# Antibody variants against a HicA family toxin

The target was a type II toxin-antitoxin system HicA family toxin from the Terrabacteria group.

Target sequence: MTRLEKLVELFLRKPSEVSFQDVVKVLEAFGYKERPSKSGHRVFTKMGEYAITVPTVKGRRVKQAYVRKILERLGLEEWYEKQHNP

Starting antibody Fv, numbered sequentially along each chain: VH: EVQLEQSGAELMKPGASVKISCKATGYTFTSAAMEWIKQRPGHSLEWIGEIQPGDGETYYNEKVKGKVTFTADASSNTAYMQLSSLTSEDSAVYYCAREGKNGAYWGQGTTLTVSS VL: DIELTQSPATLSVTPGDSVSLSCRASQSVLQAFHWYQQKSHESPRLLIKYVVLSLSGIPSRFSGSGSGTDFTLSINSVETEDFGVYFCQQLYGSVATFGGGTKLDIK

Here is the predicted structure of the unmutated complex.
């Protein structure tokens, strides 16, 4: 199982928080890149998609509600199943 | 349901400018970026760039710098692509497109012919 | 720009055959990779996004696989409506790019 698959599996367990670094790894694997934001929010963009804003706790943690939004936006539950049930 | 309707075919002379429209229905116009794609006959698809209608931010392929301008009108749910200083290399089918959660939506294409 | 190289350029098959279409990226695109179908005189249709996710209404005979730089579109038991051109796309780089296409023709 790849590092990305392990991270997505972690997100699918719906933990109360995950590290911001793990969110970045998942978003980047699906083509999102962080862009500068004047508002101080952590914002990620991909061509052809609206930006994803990722609120953080003390700049380091991401709460479950936003992890769930990322799971839904990227279709990660179905993506994970397709990796294991081709 | 979701539809992207483009303006009709254009026959233009070299050096002119043209504005192609893409009207969106069946979804919130500002909820997704609008992509523009070029396809010359017998060639692959080429990404031109995009506009984010919510804030008007635009991103262009470096290869089209100075050739193309994107605009959007939220009151009419319409995105526009203007091409300037037309040459025969601009003859192509132009598509507007957007991604959605459960699909991709493409306009029907607008054929641009540039000939003397 | 990230270059996508599709092979073969043309694939001639009889309905009922199973086929695989290849796409190679000049550098890793991770999961930011899609497949499109374009039939004659039609706009492109997104078939598969993020390497493996089939869009709604896409027949189950279409499946995607691969990672990083090497990707495959598989069509199990080709049907007559499947003939056309297939394009791969990457969205990892600063500029989205498409492969040159594979034409699926009737034998």
């Amino acid at each position: 199982m790849t590092r990305l698959e392990k991270l997505v599996e972690l997100f699918l367990r719906k933990p109360s928080e995950v590290s911001f670094q793990d969110v970045v790894k998942v978003l980047e694997a699906f083509g999102y890149k962080e862009r500068p934001s004047k508002s101080g929010h952590r914002v990620f963009t991909k061509m052809g998609e609206y930006a994803i804003t990722v609120p953080t706790v003390k700049g380091r943690r991401v709460k479950q509600a936003y992890v769930r939004k990322i799971l839904e936006r990227l279709g990660l539950e179905e993506w994970y199943e397709k990796q294991h049930n081709p | 349901e979701v539809q992207l309707e483009q303006s009709g075919a254009e026959l233009m002379k070299p050096g002119a400018s043209v504005k192609i429209s893409c009207k969106a229905t069946g979804y919130t116009f500002t909820s997704a970026a609008m992509e523009w794609i070029k396809q010359r006959p017998g060639h692959s698809l080429e990404w031109i760039g995009e506009i984010q209608p919510g804030d008007g931010e635009t991103y262009y392929n470096e290869k089209v710098k100075g050739k193309v301008t994107f605009t959007a009108d939220a009151s009419s749910n319409t995105a526009y692509m203007q091409l300037s200083s037309l040459t025969s290399e601009d003859s192509a089918v132009y598509y507007c497109a957007r991604e959605g959660k459960n699909g991709a939506y493409w306009g029907q294409g607008t054929t641009l012919t540039v000939s003397s | 720009d990230i270059e996508l190289t599709q092979s073969p350029a043309t694939l001639s098959v009889t309905p009922g055959d199973s086929v695989s279409l290849s796409c190679r990226a000049s550098q890793s695109v991770l999961q930011a990779f899609h497949w499109y179908q374009q039939k004659s005189h039609e706009s492109p249709r997104l078939l598969i996004k993020y390497v493996v996710l089939s869009l709604s209404g896409i027949p189950s005979r279409f499946s995607g696989s691969g990672s990083g730089t090497d990707f495959t579109l598989s069509i199990n038991s080709v049907e007559t409506e499947d003939f056309g051109v297939y394009f791969c796309q990457q969205l990892y780089g600063s500029v989205a790019t498409f492969g040159g296409g594979t034409k699926l023709d009737i034998k």

All structures and binding effects described here were computed, and none was measured.

## Light A32E/Y92W

Light Ala32 grazed target Ala29, Phe30 and Gly31, while the backbone of light Tyr92 hydrogen-bonded to target Lys33. Swapping them for glutamate and tryptophan greatly reduced predicted binding. The variant could not be placed reliably on the target. Crowding was a possible cause, but neither swap could be singled out.

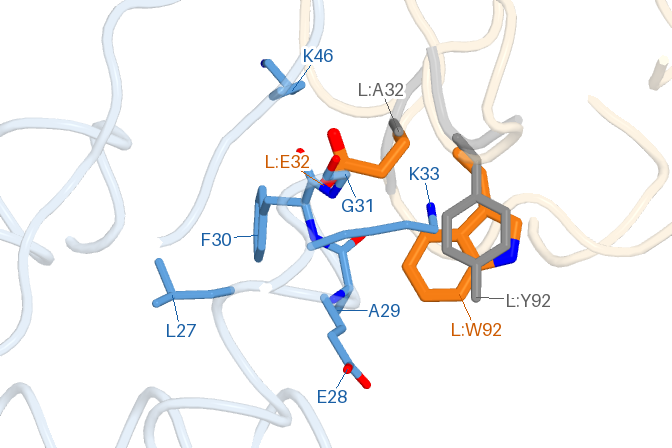
Light A32E/Y92W is overlaid on the earlier pose near target Ala29, Phe30 and Lys33, with old side chains gray, new ones orange and target residues blue. The close-ups each come from a single predicted structure, whose polar contacts are dashed; the text follows the consensus of the predictions, so the two can differ.

## Heavy T30A

The backbone of heavy Thr30 hydrogen-bonded to target Tyr50. With alanine, predicted binding was essentially unchanged, and the starting design was retained. The new residue made no lasting contact, suggesting that the bond had contributed little.

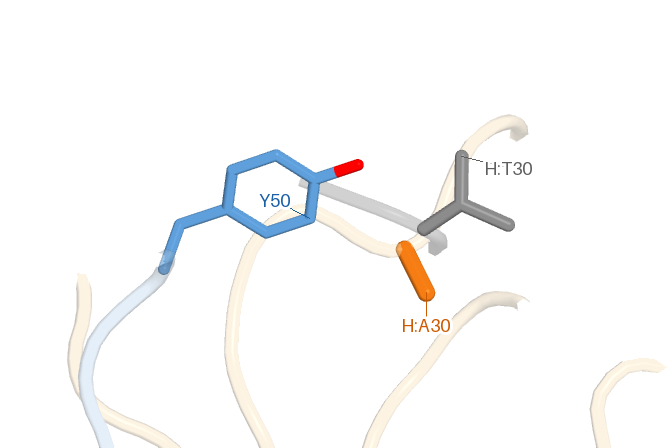
Heavy T30A is shown with target Tyr50.

## Light Q31A

In CDR-L1, light Gln31 lay against target Leu4, Phe30 and Trp79, hydrogen-bonded to Trp79 and paired backbones with Ala29. Alanine was predicted to strengthen binding and was carried forward. It preserved the backbone bond and the Phe30 and Trp79 packing, while light Ala32 and Tyr50 gained contacts. A smaller side chain probably let the light chain settle against this hydrophobic patch.

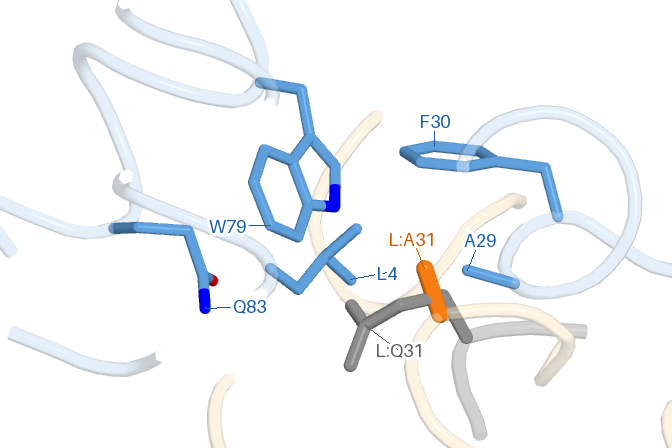
Light Q31A is shown with target Leu4, Ala29, Phe30 and Trp79.

## Heavy E57R/light Y92L

Heavy Glu57 in CDR-H2 had no stable contact, while light Tyr92 in CDR-L3 touched target Glu28 and bonded through its backbone to Lys33. The pair of swaps was expected to enhance affinity, and both joined the best design so far.

Heavy Arg57 hydrogen-bonded to the backbone of target Pro36, and light Leu92 kept the Lys33 bond. Elsewhere, heavy Ile37 met target Met47, light His34 bonded to target Lys46, and light Lys49 formed a salt bridge with target Glu49. Either swap could have encouraged this broader fit.

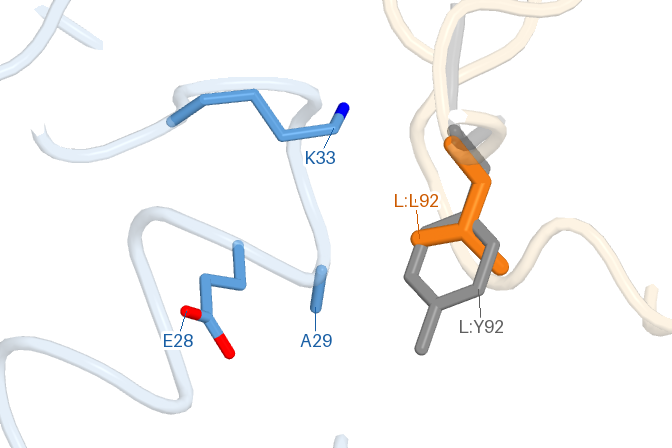
Light Y92L is shown with target Glu28, Ala29 and Lys33.

## Heavy Y59D/light H34W

Heavy Tyr59 brushed target Arg35, and light His34 hydrogen-bonded to target Lys46. Predicted binding stayed about level with the best design so far, so neither swap was adopted. Heavy Asp59 found no steady partner, light Trp34 rested against Lys46, and the Glu49 salt bridge disappeared. A new bond from light Tyr50 to Lys46 may have helped offset the losses.

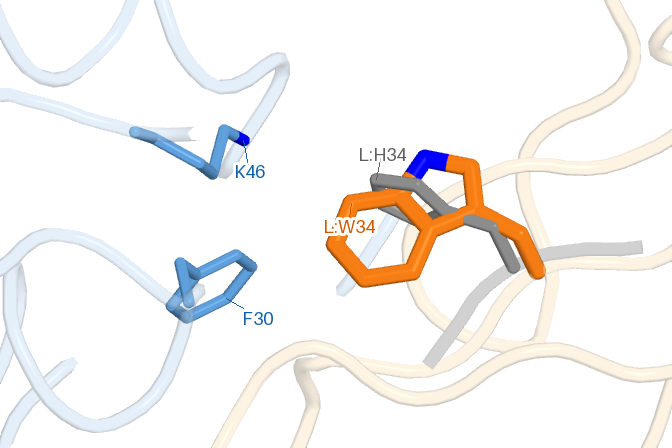
Light H34W is shown with target Phe30 and Lys46.

## Light A31E

Light Ala31 paired backbones with target Ala29 and nestled against Phe30 and Trp79. Glutamate was predicted to weaken binding sharply. It recovered the original glutamine's contacts, but light Ala32 lost its bond to Ala29, and heavy Glu35 and Ile37 left target Met47. Both longer side chains thus trailed alanine, and glutamate probably paid an extra price for bringing charge into a hydrophobic patch.

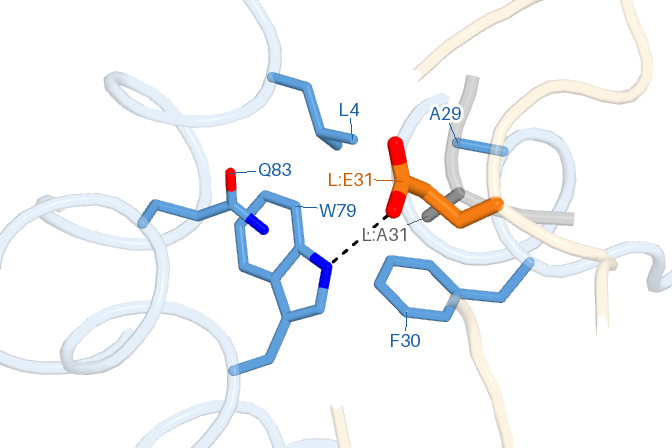
Light A31E is shown with target Leu4, Ala29, Phe30 and Trp79.

## Light L30H

Light Leu30 leaned on target Ala29. The histidine variant was predicted to bind more weakly. It still touched Ala29, but the light His34 bond to target Lys46 and the Glu49 salt bridge gave way as other contacts formed. Nonpolar leucine may have suited the alanine methyl group better than a polar ring did.

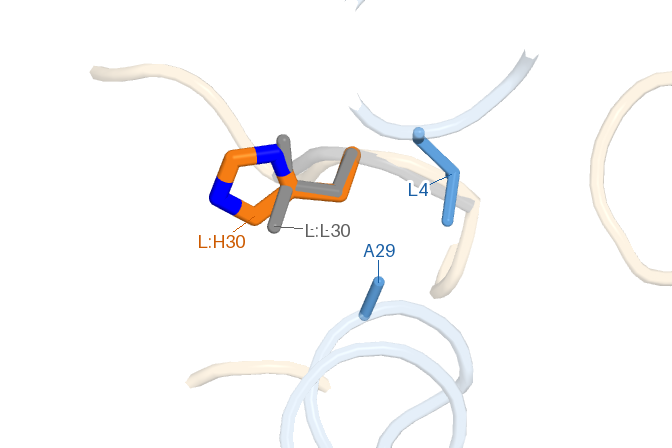
Light L30H is shown with target Leu4 and Ala29.

## Light Y50F/V52S

In CDR-L2, light Tyr50 contacted target Phe30, Lys46 and Leu74, and light Val52 contacted target Trp79 and Lys82. Both also made backbone hydrogen bonds. Together, the swaps greatly reduced predicted binding. Phenylalanine kept the tyrosine's contacts, whereas serine held Lys82 but lost Trp79. Poorer hydrophobic packing was a plausible cause, although removing the tyrosine hydroxyl could also have mattered.

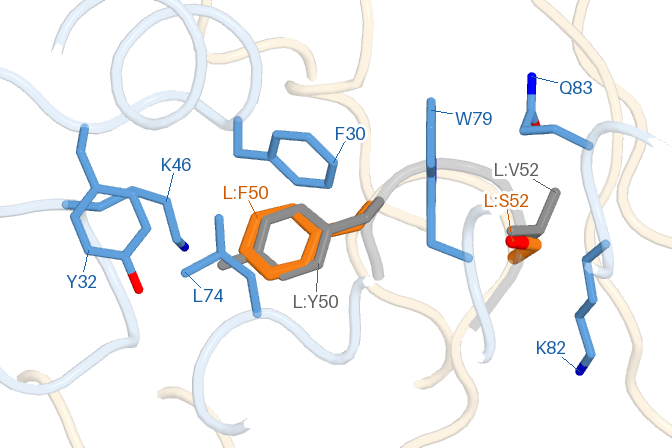
Light Y50F/V52S is shown with target Phe30, Lys46, Leu74, Trp79 and Lys82.

## Light A32R

Light Ala32 sat against target Phe30 and shared a backbone hydrogen bond with Ala29. Arginine was expected to reduce affinity severely, and no dependable pose emerged. Since the earlier variant carrying glutamate here behaved similarly, lack of room seemed likelier than a preference for either charge.

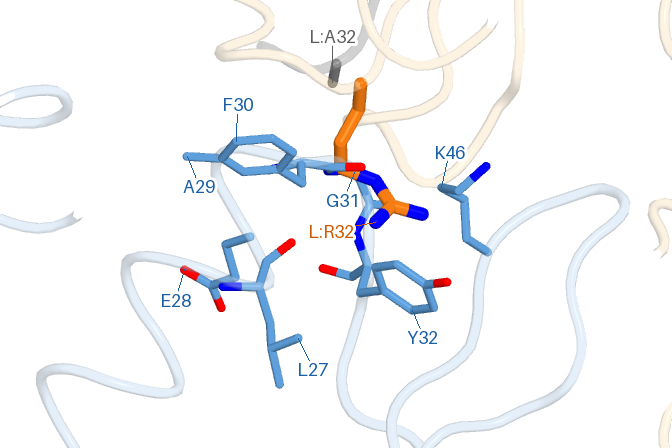
Light A32R is overlaid on the earlier pose near target Ala29, Phe30 and Gly31.

## Light L92H

Light Leu92 reached target Lys33 through a backbone hydrogen bond. Histidine was inferior by the score. That bond survived, but light His34 lost its bond to target Lys46, and heavy Ile37 lost target Met47. Both target residues found other partners, so the contacts did not clearly explain the decline.

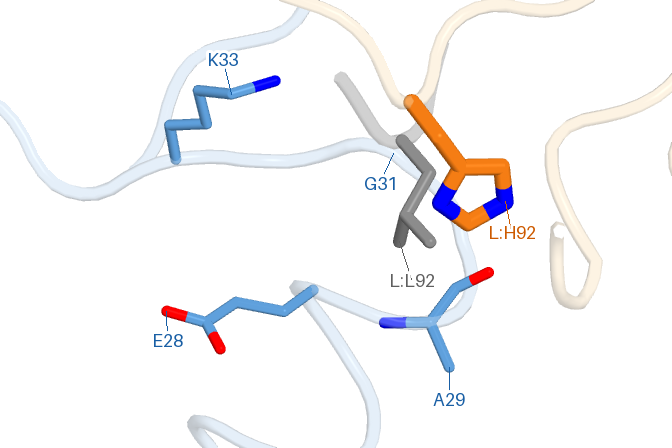
Light L92H is shown with target Glu28 and Lys33.

## Light L53W

Light Leu53 in CDR-L2 covered target Gly75, Glu78 and Trp79. With tryptophan there, the variant was predicted to bind far more weakly. The ring reached target Arg73 and Leu74 but gave up Trp79, suggesting that it was too bulky for the leucine's place.

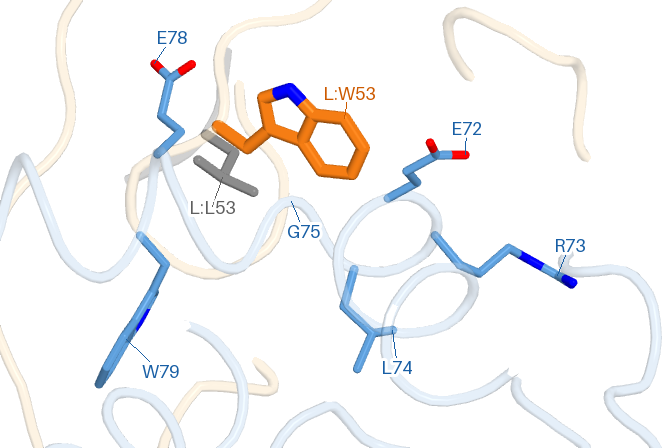
Light L53W is shown with target Arg73, Leu74, Gly75, Glu78 and Trp79.

## Heavy A104G

Heavy Ala104 in CDR-H3 had no persistent target contact. Glycine improved predicted binding, giving a new best design so far. It only skimmed target Gly48, while light Phe98 gained packing with target Met47 and the Glu49 salt bridge was lost. Removing the methyl group may have given the loop room or flexibility to fit better.

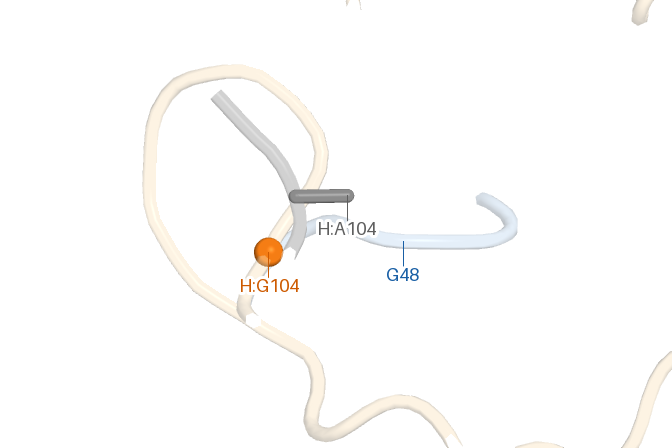
Heavy A104G is shown with target Gly48.

## Heavy G100K

Heavy Gly100 shared a backbone hydrogen bond with target Gly48. Lysine was predicted to weaken binding. It lost that bond and merely brushed target Glu49. Heavy Arg98 and Glu99 also let go of target Tyr50, although Glu99 gained a salt bridge to target Lys46. The added side chain probably disturbed the shape of CDR-H3.

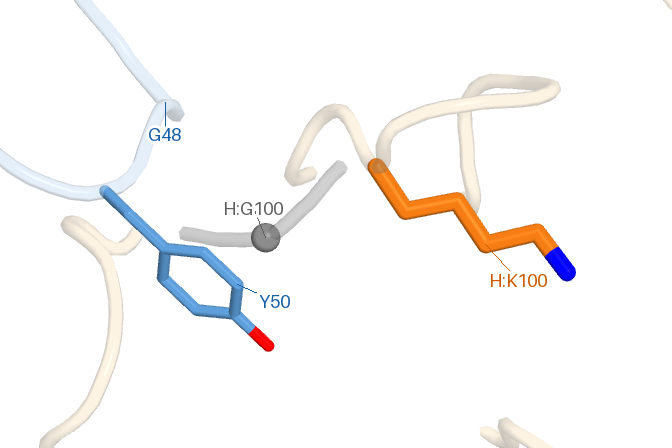
Heavy G100K is shown with target Gly48 and Tyr50.

## Heavy G104A/light L91W

Heavy Gly104 grazed target Gly48, while light Leu91 lay against target Lys46 and bonded through its backbone to Lys33. This variant was far inferior by the score. The restored alanine made no stable contact, light Trp91 traded both partners for target Met47, and CDR-H3 lost bonds to target Gly48 and Tyr50. The large ring may have compounded the cost of giving up glycine, but it was not tried alone.

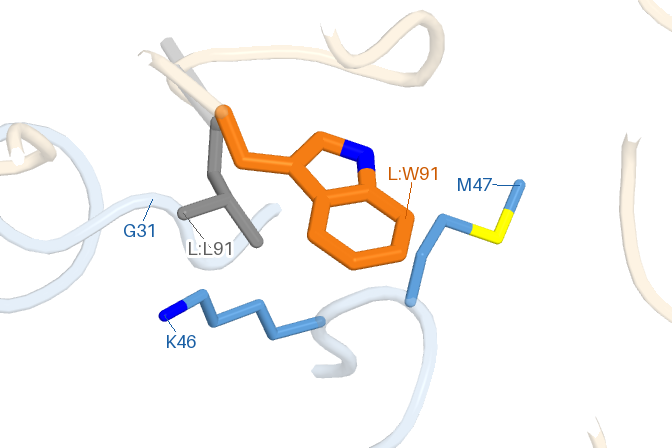
Light L91W is shown with target Gly31, Lys46 and Met47.

## Heavy Y59W/R98F

Heavy Tyr59 lightly touched target Arg35, and heavy Arg98 hydrogen-bonded to target Tyr50. The two aromatic swaps were expected to reduce affinity. Tryptophan found no lasting contact, phenylalanine only skimmed target Gly48, and heavy Glu99 lost its packing with target Glu49 and Tyr50. Losing the arginine's bond was a plausible cause, though the swaps were not separated.

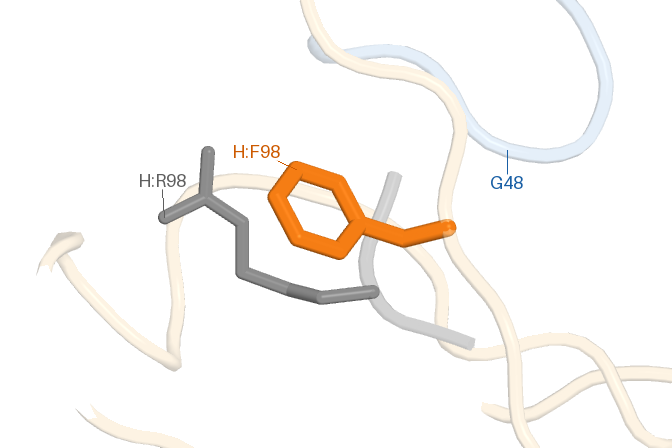
Heavy R98F is shown near target Gly48, with the old binder overlaid on the new pose.

## Heavy E99L

Heavy Glu99 lay along target Gly48, Glu49 and Tyr50. Leucine greatly reduced predicted binding. It made only glancing contacts, and backbone bonds from heavy Gly100 to target Gly48 and from light Leu91 to target Lys33 vanished. A branched, nonpolar side chain apparently fitted this loop poorly, even though it removed a negative charge near Glu49.

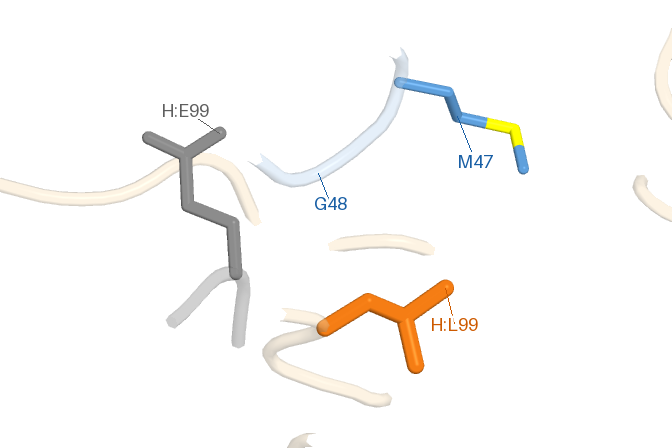
Heavy E99L is shown near target Met47 and Gly48, with the old binder overlaid on the new pose.

## The resulting design

The overall best design combined heavy E57R/A104G with light Q31A/Y92L. It was predicted to bind far more tightly than the start, with a confidently modelled interface.

Final sequence: VH: EVQLEQSGAELMKPGASVKISCKATGYTFTSAAMEWIKQRPGHSLEWIGEIQPGDGRTYYNEKVKGKVTFTADASSNTAYMQLSSLTSEDSAVYYCAREGKNGGYWGQGTTLTVSS VL: DIELTQSPATLSVTPGDSVSLSCRASQSVLAAFHWYQQKSHESPRLLIKYVVLSLSGIPSRFSGSGSGTDFTLSINSVETEDFGVYFCQQLLGSVATFGGGTKLDIK

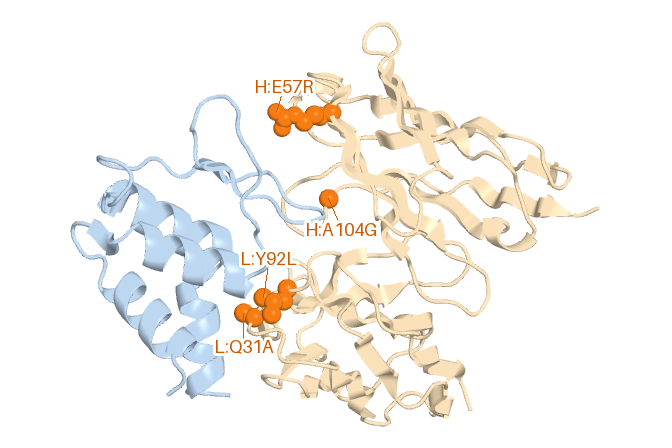
The final complex is shown with the target pale blue, the binder pale orange and side chains that differ from the start as orange spheres.

## What this target wants from a binder

At the helical patch around target Ala29, Phe30 and Trp79, the predictions favored alanine at light 31 and 32 and leucine at light 30 and 53, with light Tyr50 and Val52 retained together. At target Lys33, they favored backbone hydrogen bonds from light 91 to 93, with leucine at 91 and 92.

Along the target loop from Lys46 to Tyr50, they favored heavy Arg98 and Glu99, glycine at heavy 100 and 104, and hydrophobic framework residues around target Met47. Heavy Arg57 was favored only together with light Leu92, and its Pro36 bond was not among the final contacts.

The predictions argued against long charged side chains at light 31 and 32, histidine at light 30 and 92, tryptophan at light 53 and probably 91, and swaps that loosened the hold of CDR-H3 on target Gly48 and Tyr50.